The target is the I-type lysozyme domain of lysozyme 3 from Crassostrea virginica: TGIVSQQCLQCICNVESGCKAIGCHFDVNSDSCGYFQIKEGYWHDCGSPGSSWRSCANDLACASKCVQAYMSRYIGFSGCSHSCESYARIHNGGPAGCKHTNTLGYWSHVHAQGCS

The starting design is a 94-residue minibinder: SVEEKLQKLMKKFMKEGFYSLGQAFYEEVKDVWEEEGGELSKEEARELAREFFAKVKKNGLPLDPKQAEKLLELFLELADLAVEKLREEDRRRR

In silico complex, binder last:
């Protein structure tokens, strides 16, 4: 229920965690958590659903809601088409990620999951 | 330190629910800095902040006037600190 198709969410989820509640892992300069490997700032940006960042990220329904809200928040700002490619690149690189070449590799992995 | 000030400022962006916008703006300042060969002034960075903020208002979330004023102040502060940080990094590489 949202602007990101369930197929697209599944592909991103698979790339991020094998679509499992894998807990939190240090990534670059902070932890990334759960099904979609969500960072704390992302969770605040998506409206802080659930009881905490870590618990929400490790609950598929809550984490999916967060990704949907994040994309609703930023897709217009991005200026990119409403597509799984744009959503994946925004997930990886932030509000302007769909315009940055450094997210193309990430998209390639998501695309390989069967999404377009 | 500049790094500590940046960390505190980014926590303010997080508290207001605009963490990713803060990060996006910082990266824009960094890109312009590199494109200009390290010749970006604080005044120029603040103008980038105003332009970025205008884009947020036009294409971003609807903001009430209080939130808008606060967010602009955060971007202006980030512009100053980004230039300070980039100058510090540039000096270390020389």
């Amino acid at each position: 229920t949202g602007i990101v198709s369930q197929q697209c969410l599944q592909c991103i989820c698979n790339v991020e965690s094998g679509c499992k509640a894998i807990g939190c892992h240090f990534d670059v300069n902070s932890d990334s958590c759960g099904y979609f490997q969500i960072k704390e700032g992302y969770w605040h940006d998506c409206g802080s659903p659930g009881s905490s960042w870590r618990s929400c990220a490790n609950d598929l329904a809550c984490a999916s809601k967060c990704v949907q809200a994040y994309m609703s928040r930023y897709i217009g700002f991005s200026g990119c088409s409403h597509s799984c490619e744009s959503y994946a690149r925004i997930h990886n690189g932030g509000p302007a990620g769909c315009k940055h070449t450094n997210t193309l590799g990430y998209w390639s992995h998501v695309h390989a999951q069967g999404c377009s | 330190s500049v790094e500590e000030k940046l960390q505190k400022l980014m926590k303010k962006f997080m508290k207001e629910g605009f963490y990713s916008l803060g990060q996006a703006f910082y990266e824009e300042v960094k890109d312009v800095w590199e494109e200009e060969g390290g010749e970006l002034s604080k005044e120029e960075a603040r103008e980038l902040a105003r332009e970025f903020f205008a884009k947020v208002k036009k294409n971003g979330l609807p903001l009430d006037p209080k939130q808008a004023e606060k967010l602009l102040e955060l971007f202006l502060e980030l512009a100053d600190l980004a230039v300070e940080k980039l100058r510090e990094e540039d000096r270390r590489r020389r």

On the target, the site comprises the helical residues Glu40, Gly41, His44, Asp45, Tyr70, Arg73, Tyr74, Gly76 and Phe77, plus Pro95 in a loop. The binder meets it with three helices and adjoining loops, its Ser20 hydrogen bonding to the target's Asp45 and Tyr70. All structures and binding outcomes here are computed, not measured.

What does L21M do, given that the binder's Leu21 rests against the target's Tyr74, Phe77 and Pro95? Predicted binding is essentially unchanged, so the starting design remains the running best. Methionine reaches the same residues, suggesting that either medium-sized hydrophobic side chain fits.

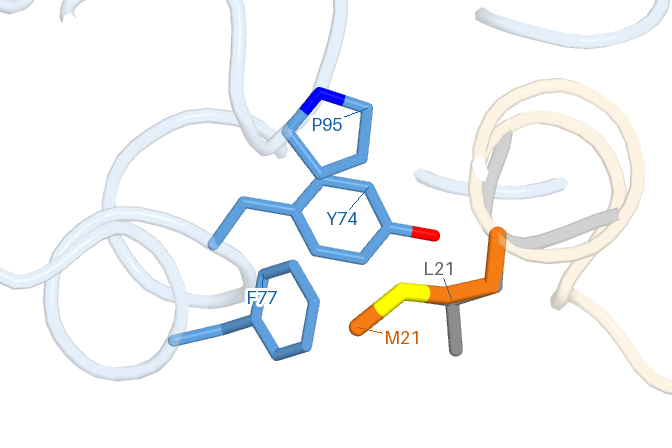
L21M is shown with the old side chain in gray, the new one in orange, and target residues Tyr74, Phe77 and Pro95 in blue. Only one of the repeated predictions is pictured each time, with dashes for its possible hydrogen bonds; the discussion ignores those that don't recur across predictions.

How about V56A, which trims a third-helix valine touching the target's Phe77? Predicted affinity rises slightly, and this candidate becomes the running best. Alanine still meets the ring, while the binder's Leu21 loses the target's Pro95. These contacts do not explain the gain.

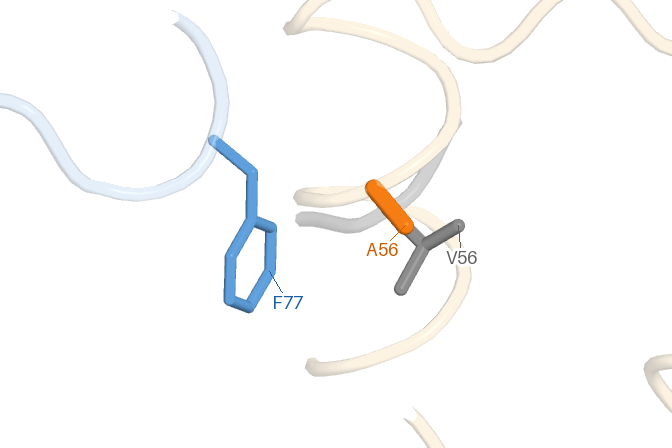
V56A is shown beside the target's Phe77.

The binder's Phe18 lies against the target's Arg73 and bonds through its backbone to Asp45. Binder residues Phe52 and Asn59 touch the target's Phe77, and the asparagine also reaches Gly76. What follows from F18K/F52A/N59T? Predicted affinity falls sharply, and no reliable bound arrangement emerges. Losing aromatic packing and placing lysine near arginine could both be costly, but their effects cannot be separated.

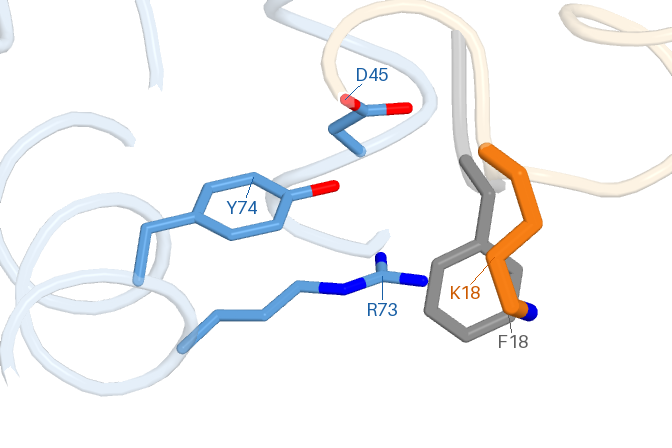
F18K appears with target residues Asp45, Arg73 and Tyr74.

In the binder's first helix, Met14 spans the target's Glu40, Gly41 and His44. What happens with M14N? Predicted binding is greatly reduced. Asparagine reaches only His44, probably being too short and polar to cover this patch. The binder's Leu21 also loses the target's Tyr74, and binder Lys55 comes near the like-charged target Lys99.

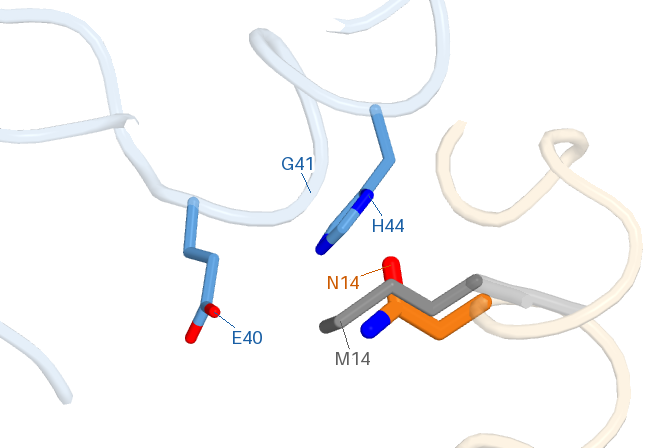
M14N is shown against the target's Glu40, Gly41 and His44.

What of K55L, which removes the charge from a third-helix lysine leaning on the target's Phe77? Predicted affinity holds about level, and the mutation is not kept. Leucine retains that contact, and binder residues Leu21 and Ala24 gain the target's Pro95. The lysine's charge seems dispensable.

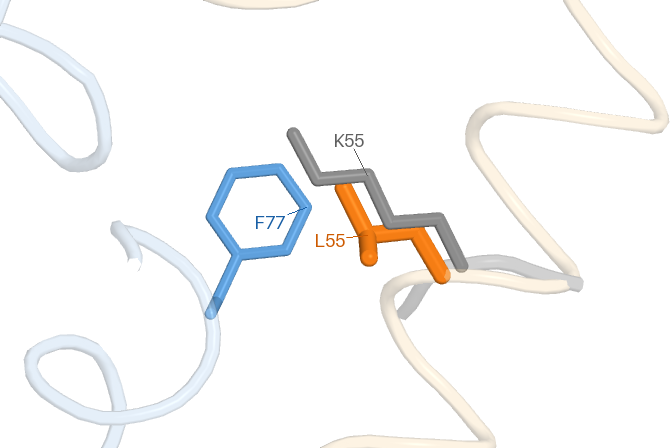
K55L appears next to the target's Phe77.

The binder's loop residue Gly17 makes a backbone hydrogen bond to the target's Arg73. Binder Ser20 bonds to the target's Asp45 and Tyr70, while binder Asn59 touches its Gly76 and Phe77. How does G17N/S20M/N59I fare? Predicted binding is about the same, and the running best stands. Met20 gives up serine's side-chain hydrogen bonds but keeps the backbone one, and lies against the target's Gly41, Tyr42, Asp45, Tyr70 and Pro95. Asn17 adds the target's His44, and Ile59 keeps the old partners. Added packing may offset the lost polar bonds.

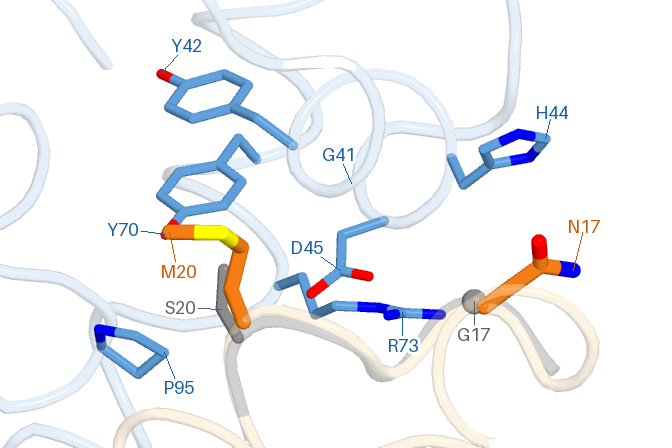
S20M and G17N are shown among target residues Gly41, Tyr42, His44, Asp45, Tyr70, Arg73 and Pro95.

What comes of M14H/F18H/S20Y, which replaces the methionine on the target's Glu40, Gly41 and His44, the phenylalanine on Arg73, and the serine bonded to Asp45 and Tyr70? Predicted affinity decreases steeply, and the binder can no longer be placed with confidence. Tyrosine may crowd the serine's space, though either histidine could also be responsible.

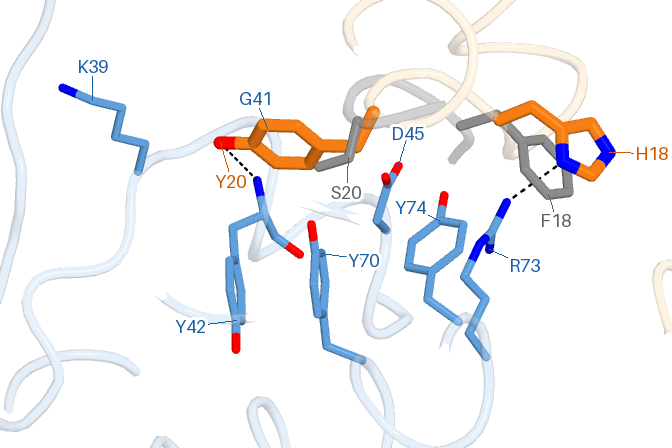
S20Y and F18H appear with target residues including Asp45, Tyr70, Arg73 and Tyr74.

And F18Q/S20I/N59L, which changes that same phenylalanine and serine along with the asparagine beside the target's Gly76 and Phe77? This combination is expected to hurt badly, and it yields no dependable complex. Perhaps the ring at binder position 18 is missed, or branched isoleucine fits poorly at position 20; neither is tested alone.

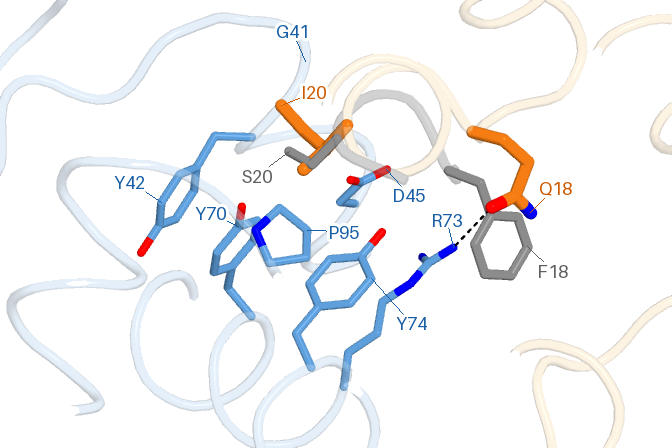
S20I and F18Q are drawn with target residues including Asp45, Tyr70, Arg73 and Pro95.

Binder Gly17 bonds to the target's Arg73, binder Leu21 sits on its Tyr74 and Phe77, and binder Ala24 just grazes its Pro95. What does enlarging all three through G17Q/L21W/A24F do? Predicted affinity falls. Glutamine adds the target's His44, tryptophan keeps leucine's partners, and phenylalanine reaches the target's Phe77 and Ala96. However, binder residues Ala56 and Asn59 lose target Phe77 and Gly76 respectively, so the added bulk may push the third helix away.

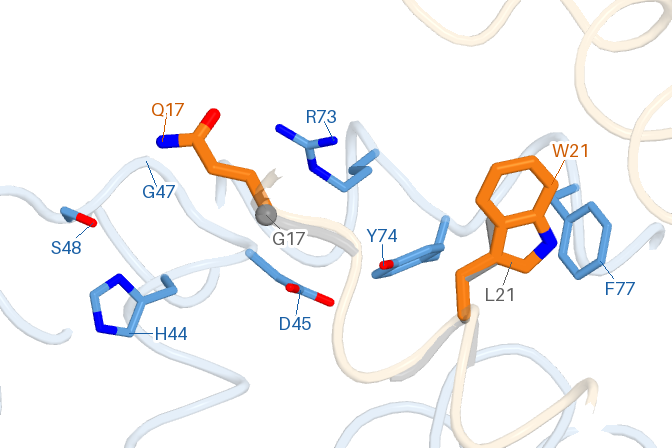
G17Q and L21W are shown near target residues including His44, Arg73, Tyr74 and Phe77.

What if M14Y puts a ring where methionine covers the target's Glu40, Gly41 and His44? Predicted binding is strongly reduced. Tyrosine keeps those contacts and even adds hydrogen bonds to Glu40 and His44. Among other shifts, though, binder Phe18 loses its backbone bond to target Asp45, and binder Leu21 leaves target Tyr74. A locally attractive fit may be unseating the rest of the interface.

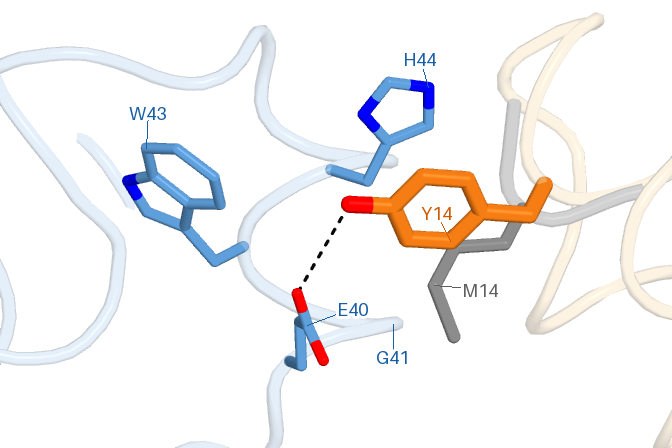
M14Y appears against the target's Glu40, Gly41, Trp43 and His44.

How does L21F play out, where the second-helix leucine meets the target's Tyr74 and Phe77? It is expected to reduce affinity. Phenylalanine touches both rings and the target's Pro95, but binder Phe18 slips off target Arg73. Since methionine is tolerated here, the likely problem is the ring's rigid bulk.

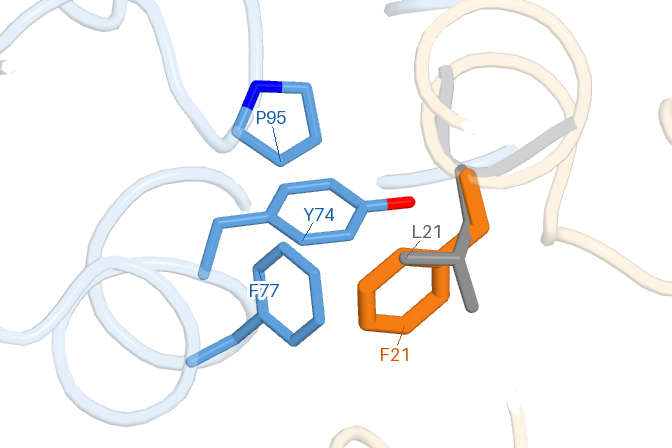
L21F is drawn with the target's Tyr74, Phe77 and Pro95.

The binder's Phe52, in the third helix, contacts the target's Phe77. What does F52M change? Predicted affinity hardly moves, and phenylalanine stays. Methionine preserves the contact, which suggests that nonpolar surface matters more here than aromaticity.

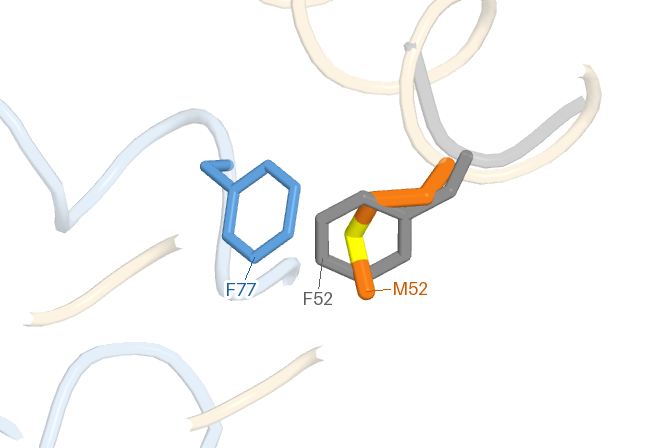
F52M is shown beside the target's Phe77.

What happens when N59A removes the amide lying against the target's Gly76 and Phe77? Predicted binding is slightly improved, and N59A joins V56A in the running best. Alanine touches only Phe77. It may suit the third helix better, and it avoids partly burying a polar group.

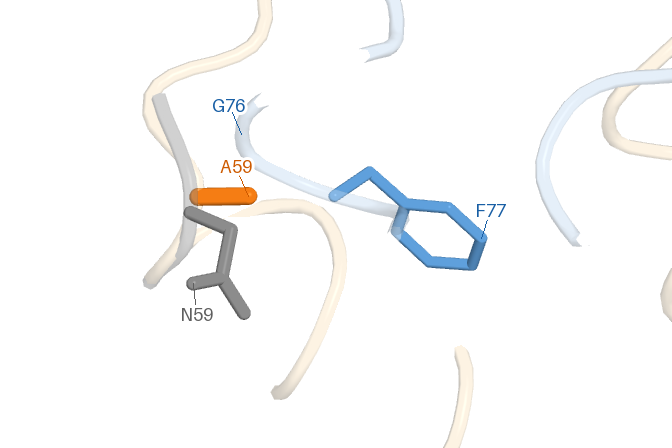
N59A appears with the target's Gly76 and Phe77.

What about F18Y, which adds a hydroxyl to the loop residue that rests on the target's Arg73 and bonds through its backbone to Asp45? Predicted affinity increases a little, and the mutation is carried forward. Tyrosine keeps those interactions, hydrogen bonds to Arg73 and reaches the target's Tyr74. Either addition could supply a small gain.

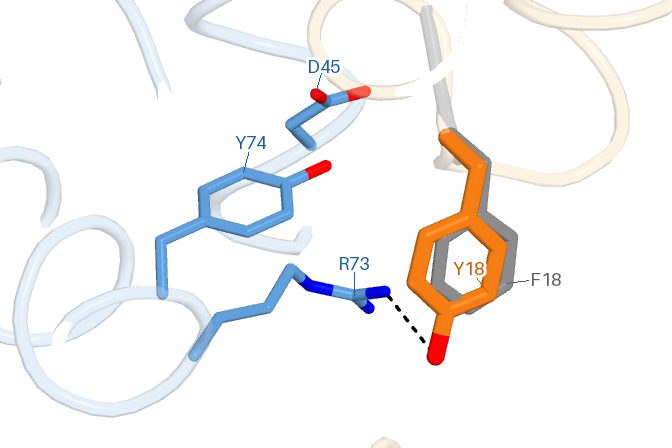
F18Y is shown with target residues Asp45, Arg73 and Tyr74.

The binder's Tyr19, opening the second helix, touches the target's Gly41 and makes a backbone bond to Asp45. What does Y19A do? Predicted affinity decreases. Alanine retains both interactions, yet binder Leu21 loses target Tyr74 and binder Lys55 loses target Phe77. The tyrosine may help position the binder as a whole.

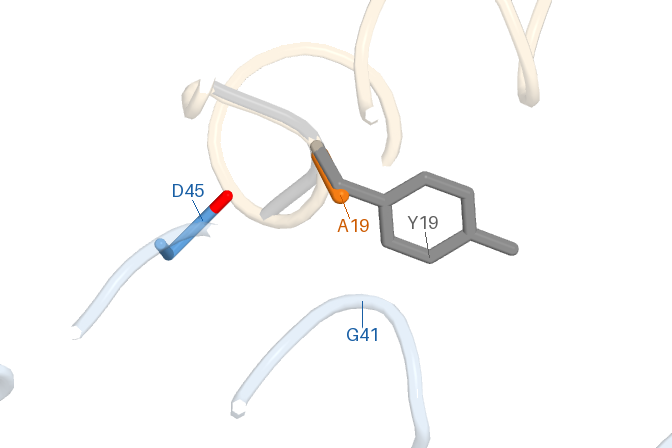
Y19A is drawn beside the target's Gly41 and Asp45.

The binder's Lys55 leans on the target's Phe77, whereas its third-helix Leu48 and loop Leu63 have no consistent target partner. How does L48M/K55R/L63K turn out? It is expected to help slightly, and the running best takes on all three mutations. Met48 and Lys63 still make no lasting contact, Arg55 only brushes Phe77, and binder Leu21 regains target Pro95. The benefit may be indirect and cannot be assigned to one mutation.

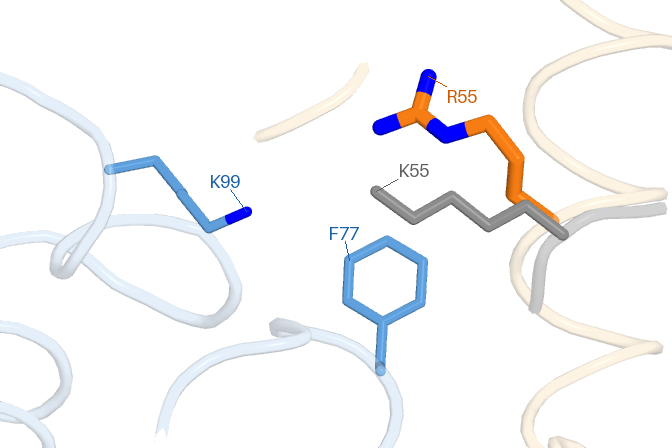
K55R appears with the target's Phe77 and Lys99.

Binder Tyr18 now rests on the target's Arg73 and Tyr74, bonded to Asp45 but no longer to Arg73. What does reverting with Y18F do? Predicted binding is roughly unchanged, so tyrosine is retained. Phenylalanine loses Tyr74, while binder Arg55 settles onto target Phe77. The hydroxyl's advantage appears marginal and may depend on its surroundings.

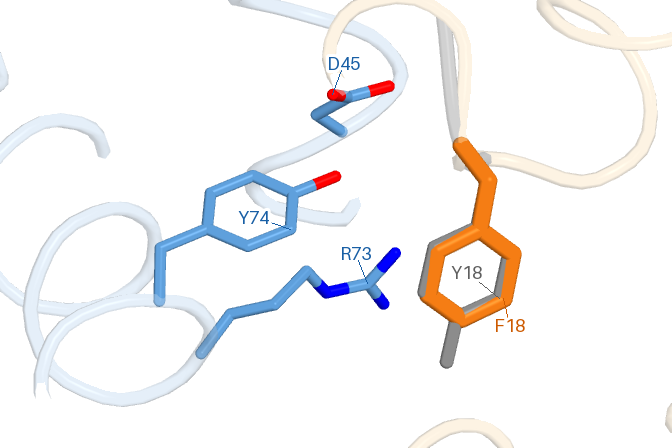
Y18F is shown against the target's Asp45, Arg73 and Tyr74.

And what of A56V, restoring valine where alanine touches the target's Phe77? Predicted affinity stays much the same, and alanine remains. Valine makes the same contact, while binder Tyr18 loses target Tyr74. Any preference between these two small residues seems weak.

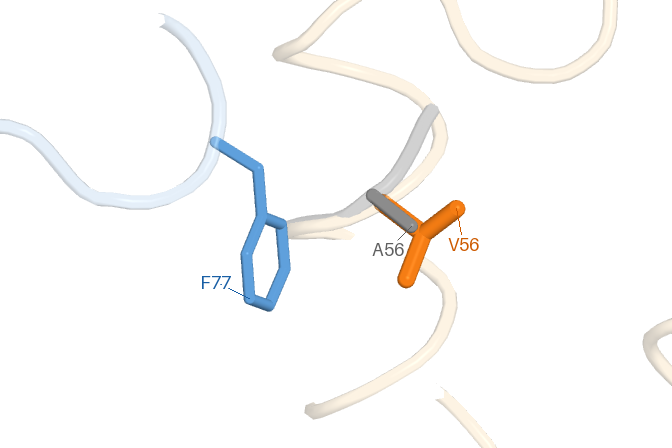
A56V is drawn next to the target's Phe77.

What results from Y18W/Y19N/A56Y, replacing the tyrosine on the target's Arg73 and Tyr74, the tyrosine on Gly41, and the alanine on Phe77? Predicted affinity falls a long way. Binder Trp18 keeps only its backbone bond to target Asp45, while binder Asn19 preserves the old contacts. Binder Tyr56 bonds to the target's Arg73 and touches Tyr74 and Phe77. It may compete with the binder's loops for that surface, although any of the mutations could contribute.

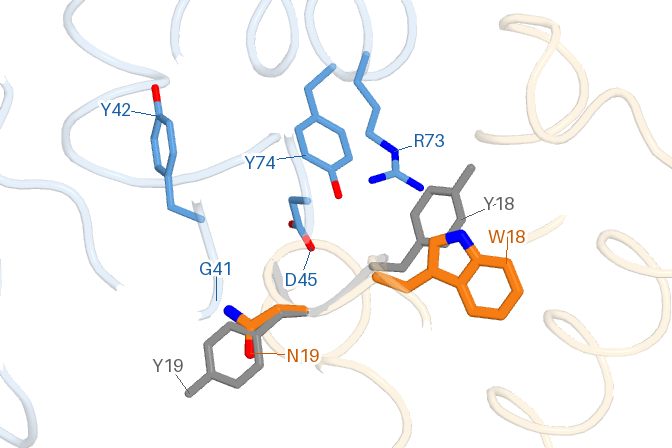
Y18W and Y19N appear among target residues Gly41, Tyr42, Asp45, Arg73 and Tyr74.

The best design overall carries F18Y/L48M/K55R/V56A/N59A/L63K. Its modelled interface is confident, and its small steps add up to a large rise in predicted affinity over the start.

Its sequence is: SVEEKLQKLMKKFMKEGYYSLGQAFYEEVKDVWEEEGGELSKEEAREMAREFFARAKKAGLPKDPKQAEKLLELFLELADLAVEKLREEDRRRR

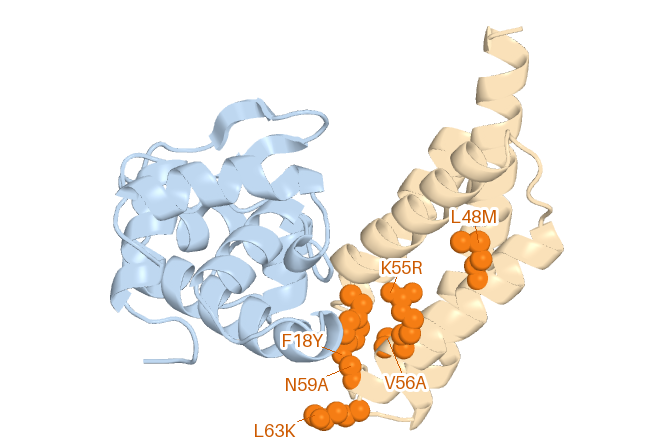
The final complex shows the target in pale blue and the binder in pale orange, with side chains that differ from the start as orange spheres.

What, then, does this target want? The predictions favor methionine at binder position 14, across the target's Glu40, Gly41 and His44. They favor a binder backbone at positions 17 to 20 that hydrogen bonds to the target's Asp45 and Arg73, carrying tyrosine or phenylalanine at 18 and tyrosine at 19. Serine suits binder position 20, though methionine is tolerated in one combination.

Around the target's Tyr74, Phe77 and Pro95, the predictions favor a closely fitted nonpolar surface on the binder: leucine or methionine at 21, phenylalanine or methionine at 52, alanine or valine at 56, and alanine at 59. They argue against asparagine or tyrosine at 14, alanine at 19 and aromatic rings at 21. Less certainly, since these changes occur only in combinations, they also disfavor lysine, histidine, glutamine or tryptophan at 18 and large rings at 20, 24 or 56.